# Edits to a minibinder against the trimethylamine corrinoid protein

The target is the B12-binding N-terminal domain of the *Methanosarcina barkeri* trimethylamine corrinoid protein.

Target sequence: MANKEEIIAKAKEAITDFDDELAEEVANEALAAGIDPVELIEKGFTAGMEEVGEKFGQGELFLPHVLAAAEAMNSGIKVITPEMEKRKSQTK

Starting binder sequence: GPPPLSPAEVFRAILLGDYDGPPGEDISPEELEELLEELEEADEEELEVDEEKVRRIANGAKSLMENNIPEKRRQFQSLIRVATKMLLALA

All structures and binding effects here are computed rather than measured, and may be mistaken.

## Ile80 to Val

Changing Ile80 to Val in binder helix 4 leaves predicted binding about the same. Isoleucine rests against target Met49 and Glu50, while valine, one carbon smaller, reaches only Met49. The Glu50 contact appears dispensable here, and the starting design is kept.

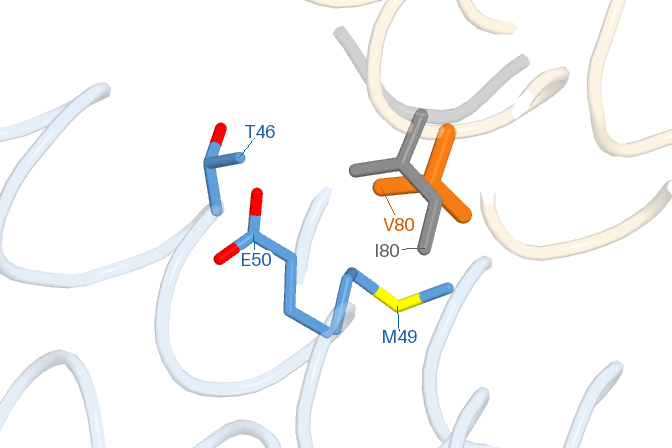
Binder Ile80 to Val, with the old side chain gray, the new one orange, and target Thr46, Met49 and Glu50 blue. These views use one predicted model apiece and draw its polar contacts as dashes; a bond that most other predictions lack is treated as absent in the text.

## Leu88 to Ile and Leu90 to Ala

The mutant with Leu88 to Ile in helix 4 and Leu90 to Ala in the following loop is predicted to bind better. Binder Ile88 keeps leucine's contacts with target Val38, Ile41 and Glu42 and adds a backbone hydrogen bond to target Lys88. Position 90 has no lasting contact in either form. The helix end may sit better, though neither edit can be credited alone. Both are carried forward.

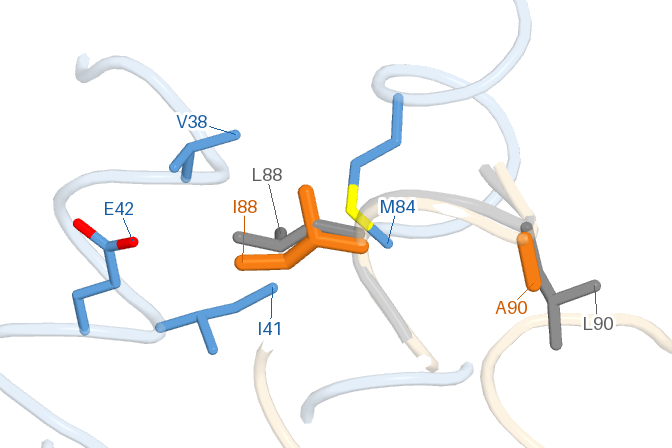
Binder Leu88 to Ile and Leu90 to Ala, with target Val38, Ile41, Glu42 and Met84.

## Pro3 to Leu and Ala42 to Met

The loop edits Pro3 to Leu and Ala42 to Met are computed to be neutral together. Neither position engages the target steadily before or after, which may explain the result. The best design so far stands.

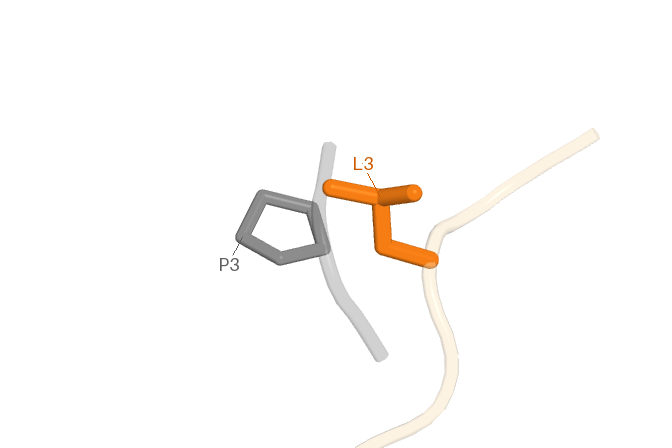
Binder Pro3 to Leu, with no target residue near enough to draw.

## Ala91 to Trp

Replacing the binder's terminal Ala91 with Trp is predicted to diminish binding. Alanine touches only target Met84, whereas tryptophan also meets target Ile41, Ile80 and Thr81 and makes a backbone hydrogen bond to target Lys88. However, binder Ala89 loses its own bond to Lys88, and binder Pro7 leaves target Thr81. The bulky ring may displace more useful contacts than it adds, and the edit is dropped.

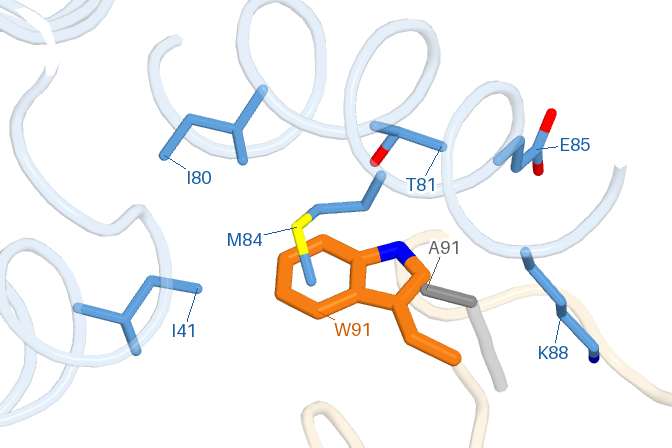
Binder Ala91 to Trp, with target Ile41, Ile80, Thr81, Met84, Glu85 and Lys88.

## Val10 to Ile, Asn59 to Ser and Lys72 to Phe

For Val10 to Ile in helix 1, Asn59 to Ser in helix 3 and Lys72 to Phe in helix 4, the predicted effect is positive. None of the old residues holds a steady target contact, and of the new ones only Phe72 does, settling against target Phe56 and Leu63. Binder Arg73 also gains hydrogen bonds to the target backbone at Phe56 and Leu61. An aromatic ring plausibly suits this hydrophobic patch better than a charged lysine, although that edit is not tested alone. This mutant becomes the best design so far.

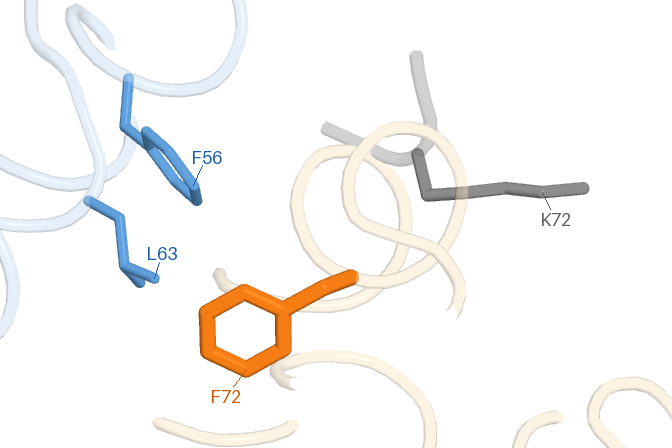
Binder Lys72 to Phe beside target Phe56 and Leu63, with the old binder superposed on the new pose.

## Gly24 to Ala, Asn68 to Asp and Ile80 to Val

With Gly24 to Ala, Asn68 to Asp and Ile80 to Val, the mutant is about as likely to bind, by the model, as the best design so far. Loop positions 24 and 68 form no persistent target contact. Valine again keeps target Met49 and gives up target Glu50, which now forms a salt bridge with binder Arg81. None of the edits is kept.

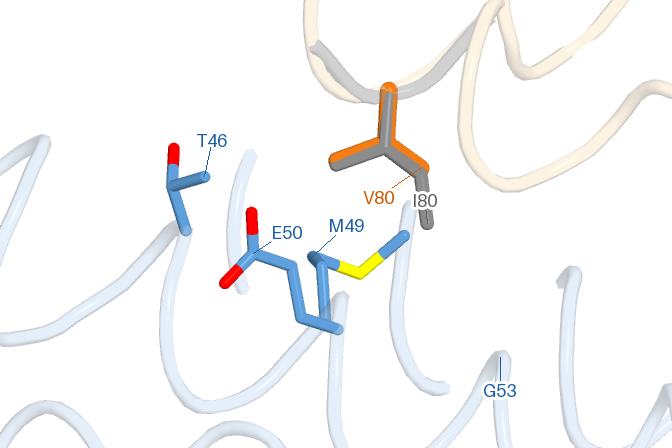
Binder Ile80 to Val, with target Thr46, Met49, Glu50 and Gly53.

## Met65 to Lys

Met65 to Lys, in binder helix 3, is computed to be unfavorable. Methionine lies against target Leu63 and Leu67, but lysine retains only Leu63, and binder Arg73 loses its hydrogen bond to the backbone of target Leu61. A charge beside these leucines may be costly in this setting, and the edit is set aside.

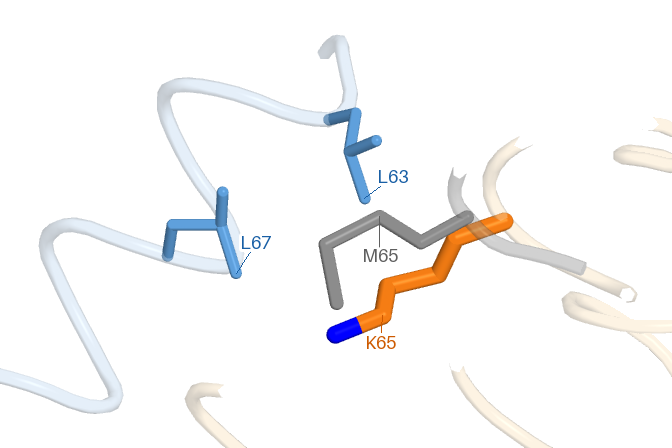
Binder Met65 to Lys, with target Leu63 and Leu67.

## Ile80 to His

Changing binder Ile80 to His is predicted to boost binding. Histidine meets target Met49 and Glu50, just as isoleucine does. Elsewhere, binder Phe11 regains target Ile77 and binder Arg81 pairs with target Glu50, while binder Thr84 and Leu87 lose target Thr46 and Ile41, respectively. This mixed exchange does not clearly explain the gain. His80 enters the best design so far.

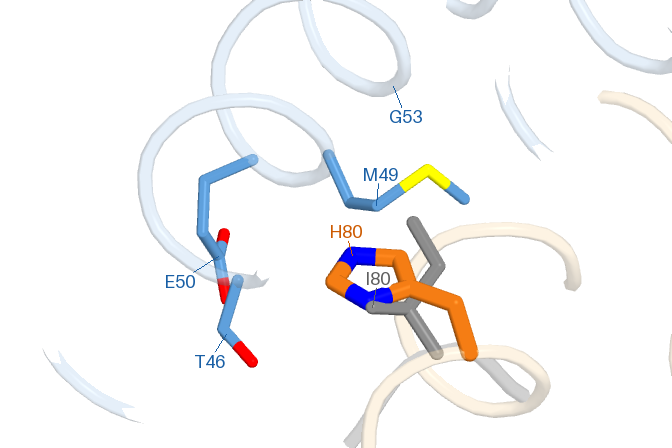
Binder Ile80 to His, with target Thr46, Met49, Glu50 and Gly53.

## Phe11 to Tyr and Gln77 to Asn

Combining Phe11 to Tyr in helix 1 with Gln77 to Asn in helix 4 makes little predicted difference. Tyrosine preserves the ring's contacts with target Ala70, Met73, Asn74 and Ile77, suggesting room for a hydroxyl. The shorter asparagine stays against target Gly53 but lacks glutamine's hydrogen bonds to target Glu50. Those bonds may matter little, unless the edits offset each other. Neither edit is adopted.

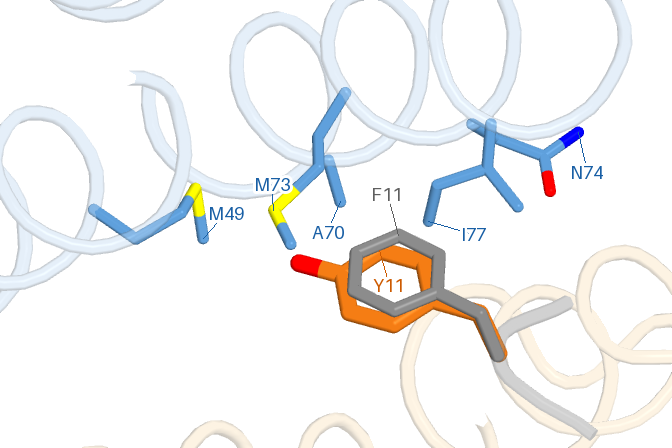
Binder Phe11 to Tyr, with target Met49, Ala70, Met73, Asn74 and Ile77.

## Pro7 to Arg and His80 to Ile

Pro7 to Arg in helix 1, together with the reversal His80 to Ile, has a slightly positive predicted effect. Proline contacts target Thr81, Met84 and Glu85; arginine keeps Met84 and forms a salt bridge with Glu85. Position 80 retains its partners, and binder Thr84 recovers its hydrogen bond to target Thr46. Since histidine is favored over isoleucine when compared alone, the new charge pair is a plausible but unproven source of the gain. Both edits are carried forward.

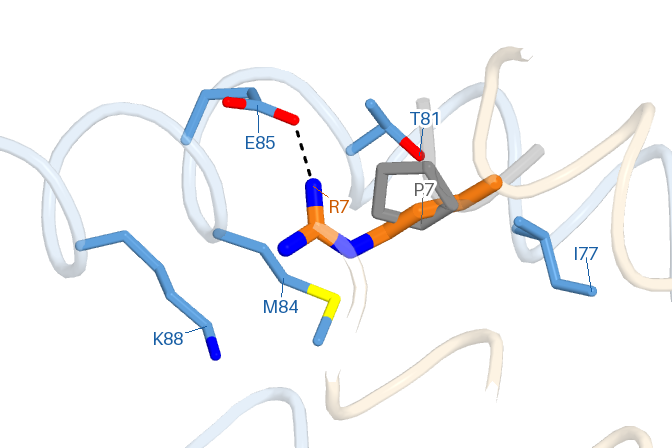
Binder Pro7 to Arg, with target Ile77, Thr81, Met84, Glu85 and Lys88.

## Met65 to Lys and Ile80 to Val

The mutant carrying Met65 to Lys and Ile80 to Val is predicted to bind far worse. Position 65 touches target Leu63 before and after, valine loses target Glu50, and binder Ala8 and Leu15 part from target Lys78 and Met49, respectively. A charge near the hydrophobic patch may compound looser packing, but the contacts do not fully explain so large a drop. The best design so far is unchanged.

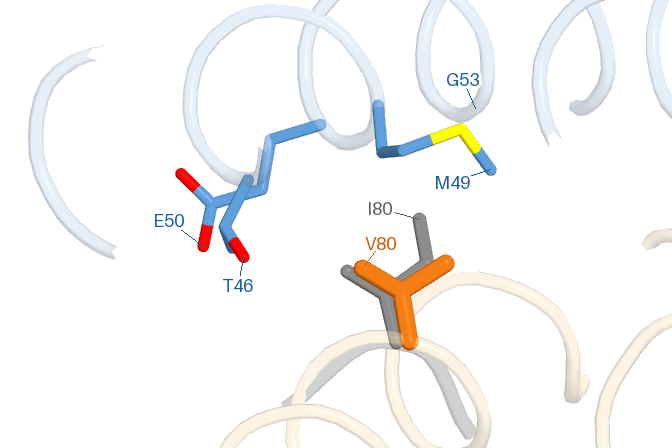
Binder Ile80 to Val, shown beside target Thr46, Met49, Glu50 and Gly53.

## Ala8 to Asn, Ile80 to Tyr and Ile88 to Met

Together, Ala8 to Asn in helix 1 and Ile80 to Tyr and Ile88 to Met in helix 4 are computed to be strongly unfavorable. Beforehand, binder Ala8 meets target Lys78, binder Ile80 meets target Met49 and Glu50, and binder Ile88 meets target Val38, Ile41 and Glu42. The mutant cannot be placed reliably on the target, so its contacts are unknown. Crowding by the longer side chains is one possible cause. All three edits are discarded.

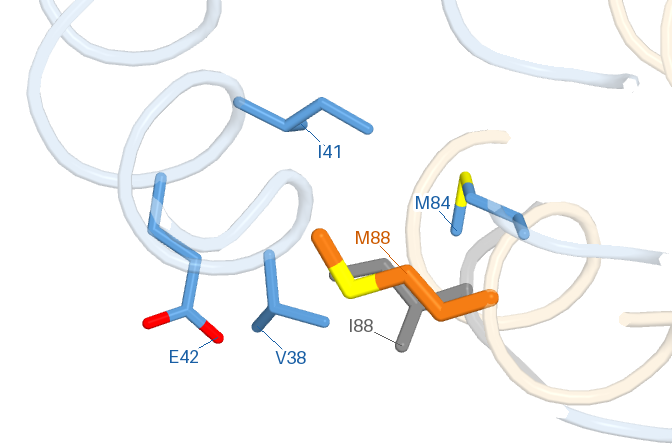
Binder Ile88 to Met, with target Val38, Ile41, Glu42 and Met84.

## Pro3 to Leu, Met65 to Lys and Ile69 to Leu

With Pro3 to Leu, Met65 to Lys and Ile69 to Leu, the mutant is slightly more likely to bind, by the model. Binder position 3 still has no steady contact, and position 65 keeps target Leu63. Position 69, in helix 4, trades a glancing contact with target Leu63 for one with target Phe56. Leu69 might help accommodate a lysine that is unfavorable in the earlier mutants, but the contacts offer no clear explanation. All three edits are kept.

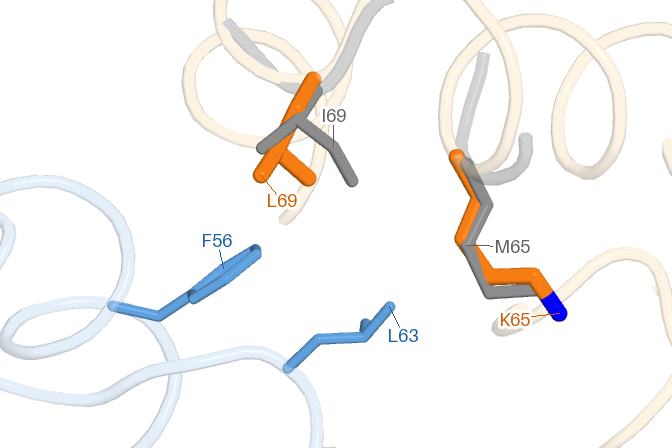
Binder Met65 to Lys and Ile69 to Leu, with target Phe56 and Leu63.

## Phe11 to Gly and Ile80 to Met

Pairing Phe11 to Gly with Ile80 to Met is predicted to diminish binding greatly. The phenylalanine ring spans target Met49, Ala70, Met73 and Ile77, whereas glycine only grazes target Asn74. Binder Met80 keeps isoleucine's contacts with target Met49 and Glu50. Loss of the ring, perhaps with glycine's weakening of helix 1, is the likelier cause, though the edits are not separated. Neither is retained.

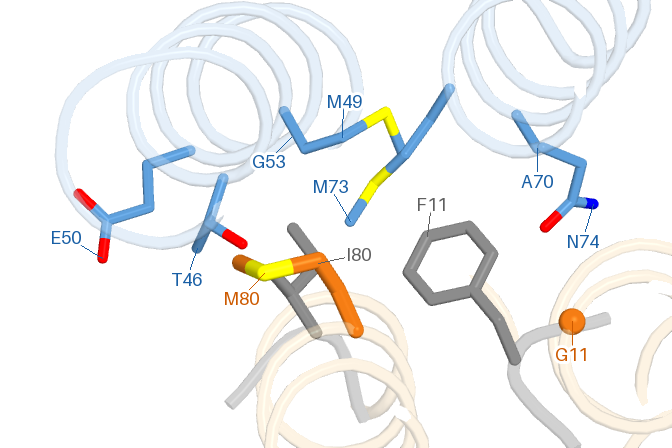
Binder Phe11 to Gly and Ile80 to Met, with target Thr46, Met49, Glu50, Gly53, Ala70, Met73 and Asn74.

## The resulting design and what the predictions favor

The best design overall is the mutant that adds Pro3 to Leu, Met65 to Lys and Ile69 to Leu. It inherits Arg7, Ile10, Ser59, Phe72, Ile88 and Ala90 from earlier edits and is predicted to bind far better than the starting design.

Final binder sequence: GPLPLSRAEIFRAILLGDYDGPPGEDISPEELEELLEELEEADEEELEVDEEKVRRIASGAKSLKENNLPEFRRQFQSLIRVATKMLIAAA

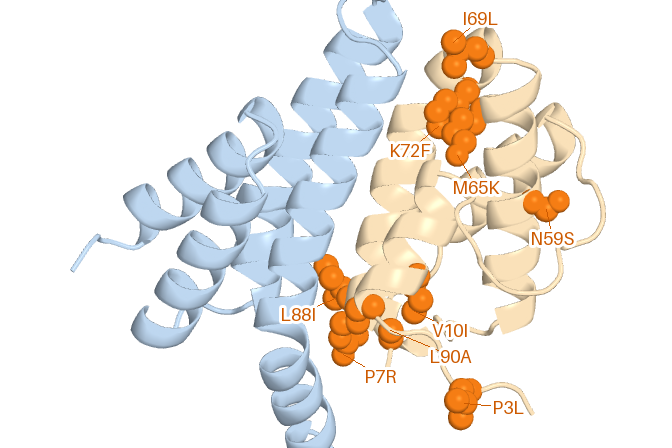
The final complex, with the target pale blue, the binder pale orange and side chains that differ from the start as orange spheres.

The predictions favor a largely hydrophobic interface carried by binder helices 1 and 4. Position 11 suits an aromatic ring, Phe or Tyr, against target Ala70, Met73 and Ile77. Phenylalanines at binder positions 72 and 76 cover the patch around target Phe56, Leu63 and Val66, and aliphatic residues at 15, 87 and 88 extend the packing. Position 80, over target Met49, accepts Ile, tolerates Val as a lone edit and does better with His in the one direct comparison.

Polar contacts supplement this core. Binder Arg73 hydrogen-bonds to the target backbone, and binder Thr84 to target Thr46. Arginine at position 7 may help near target Glu85, although their salt bridge is not seen in the final model.

The predictions argue against tryptophan at binder position 91 and, from combined edits only, against removing the ring at 11 or lengthening the side chains at 8, 80 and 88 together. Lysine at 65 calls for caution: it is computed to be unfavorable alone or with Val80, and acceptable only in the mutant that also carries Leu3 and Leu69.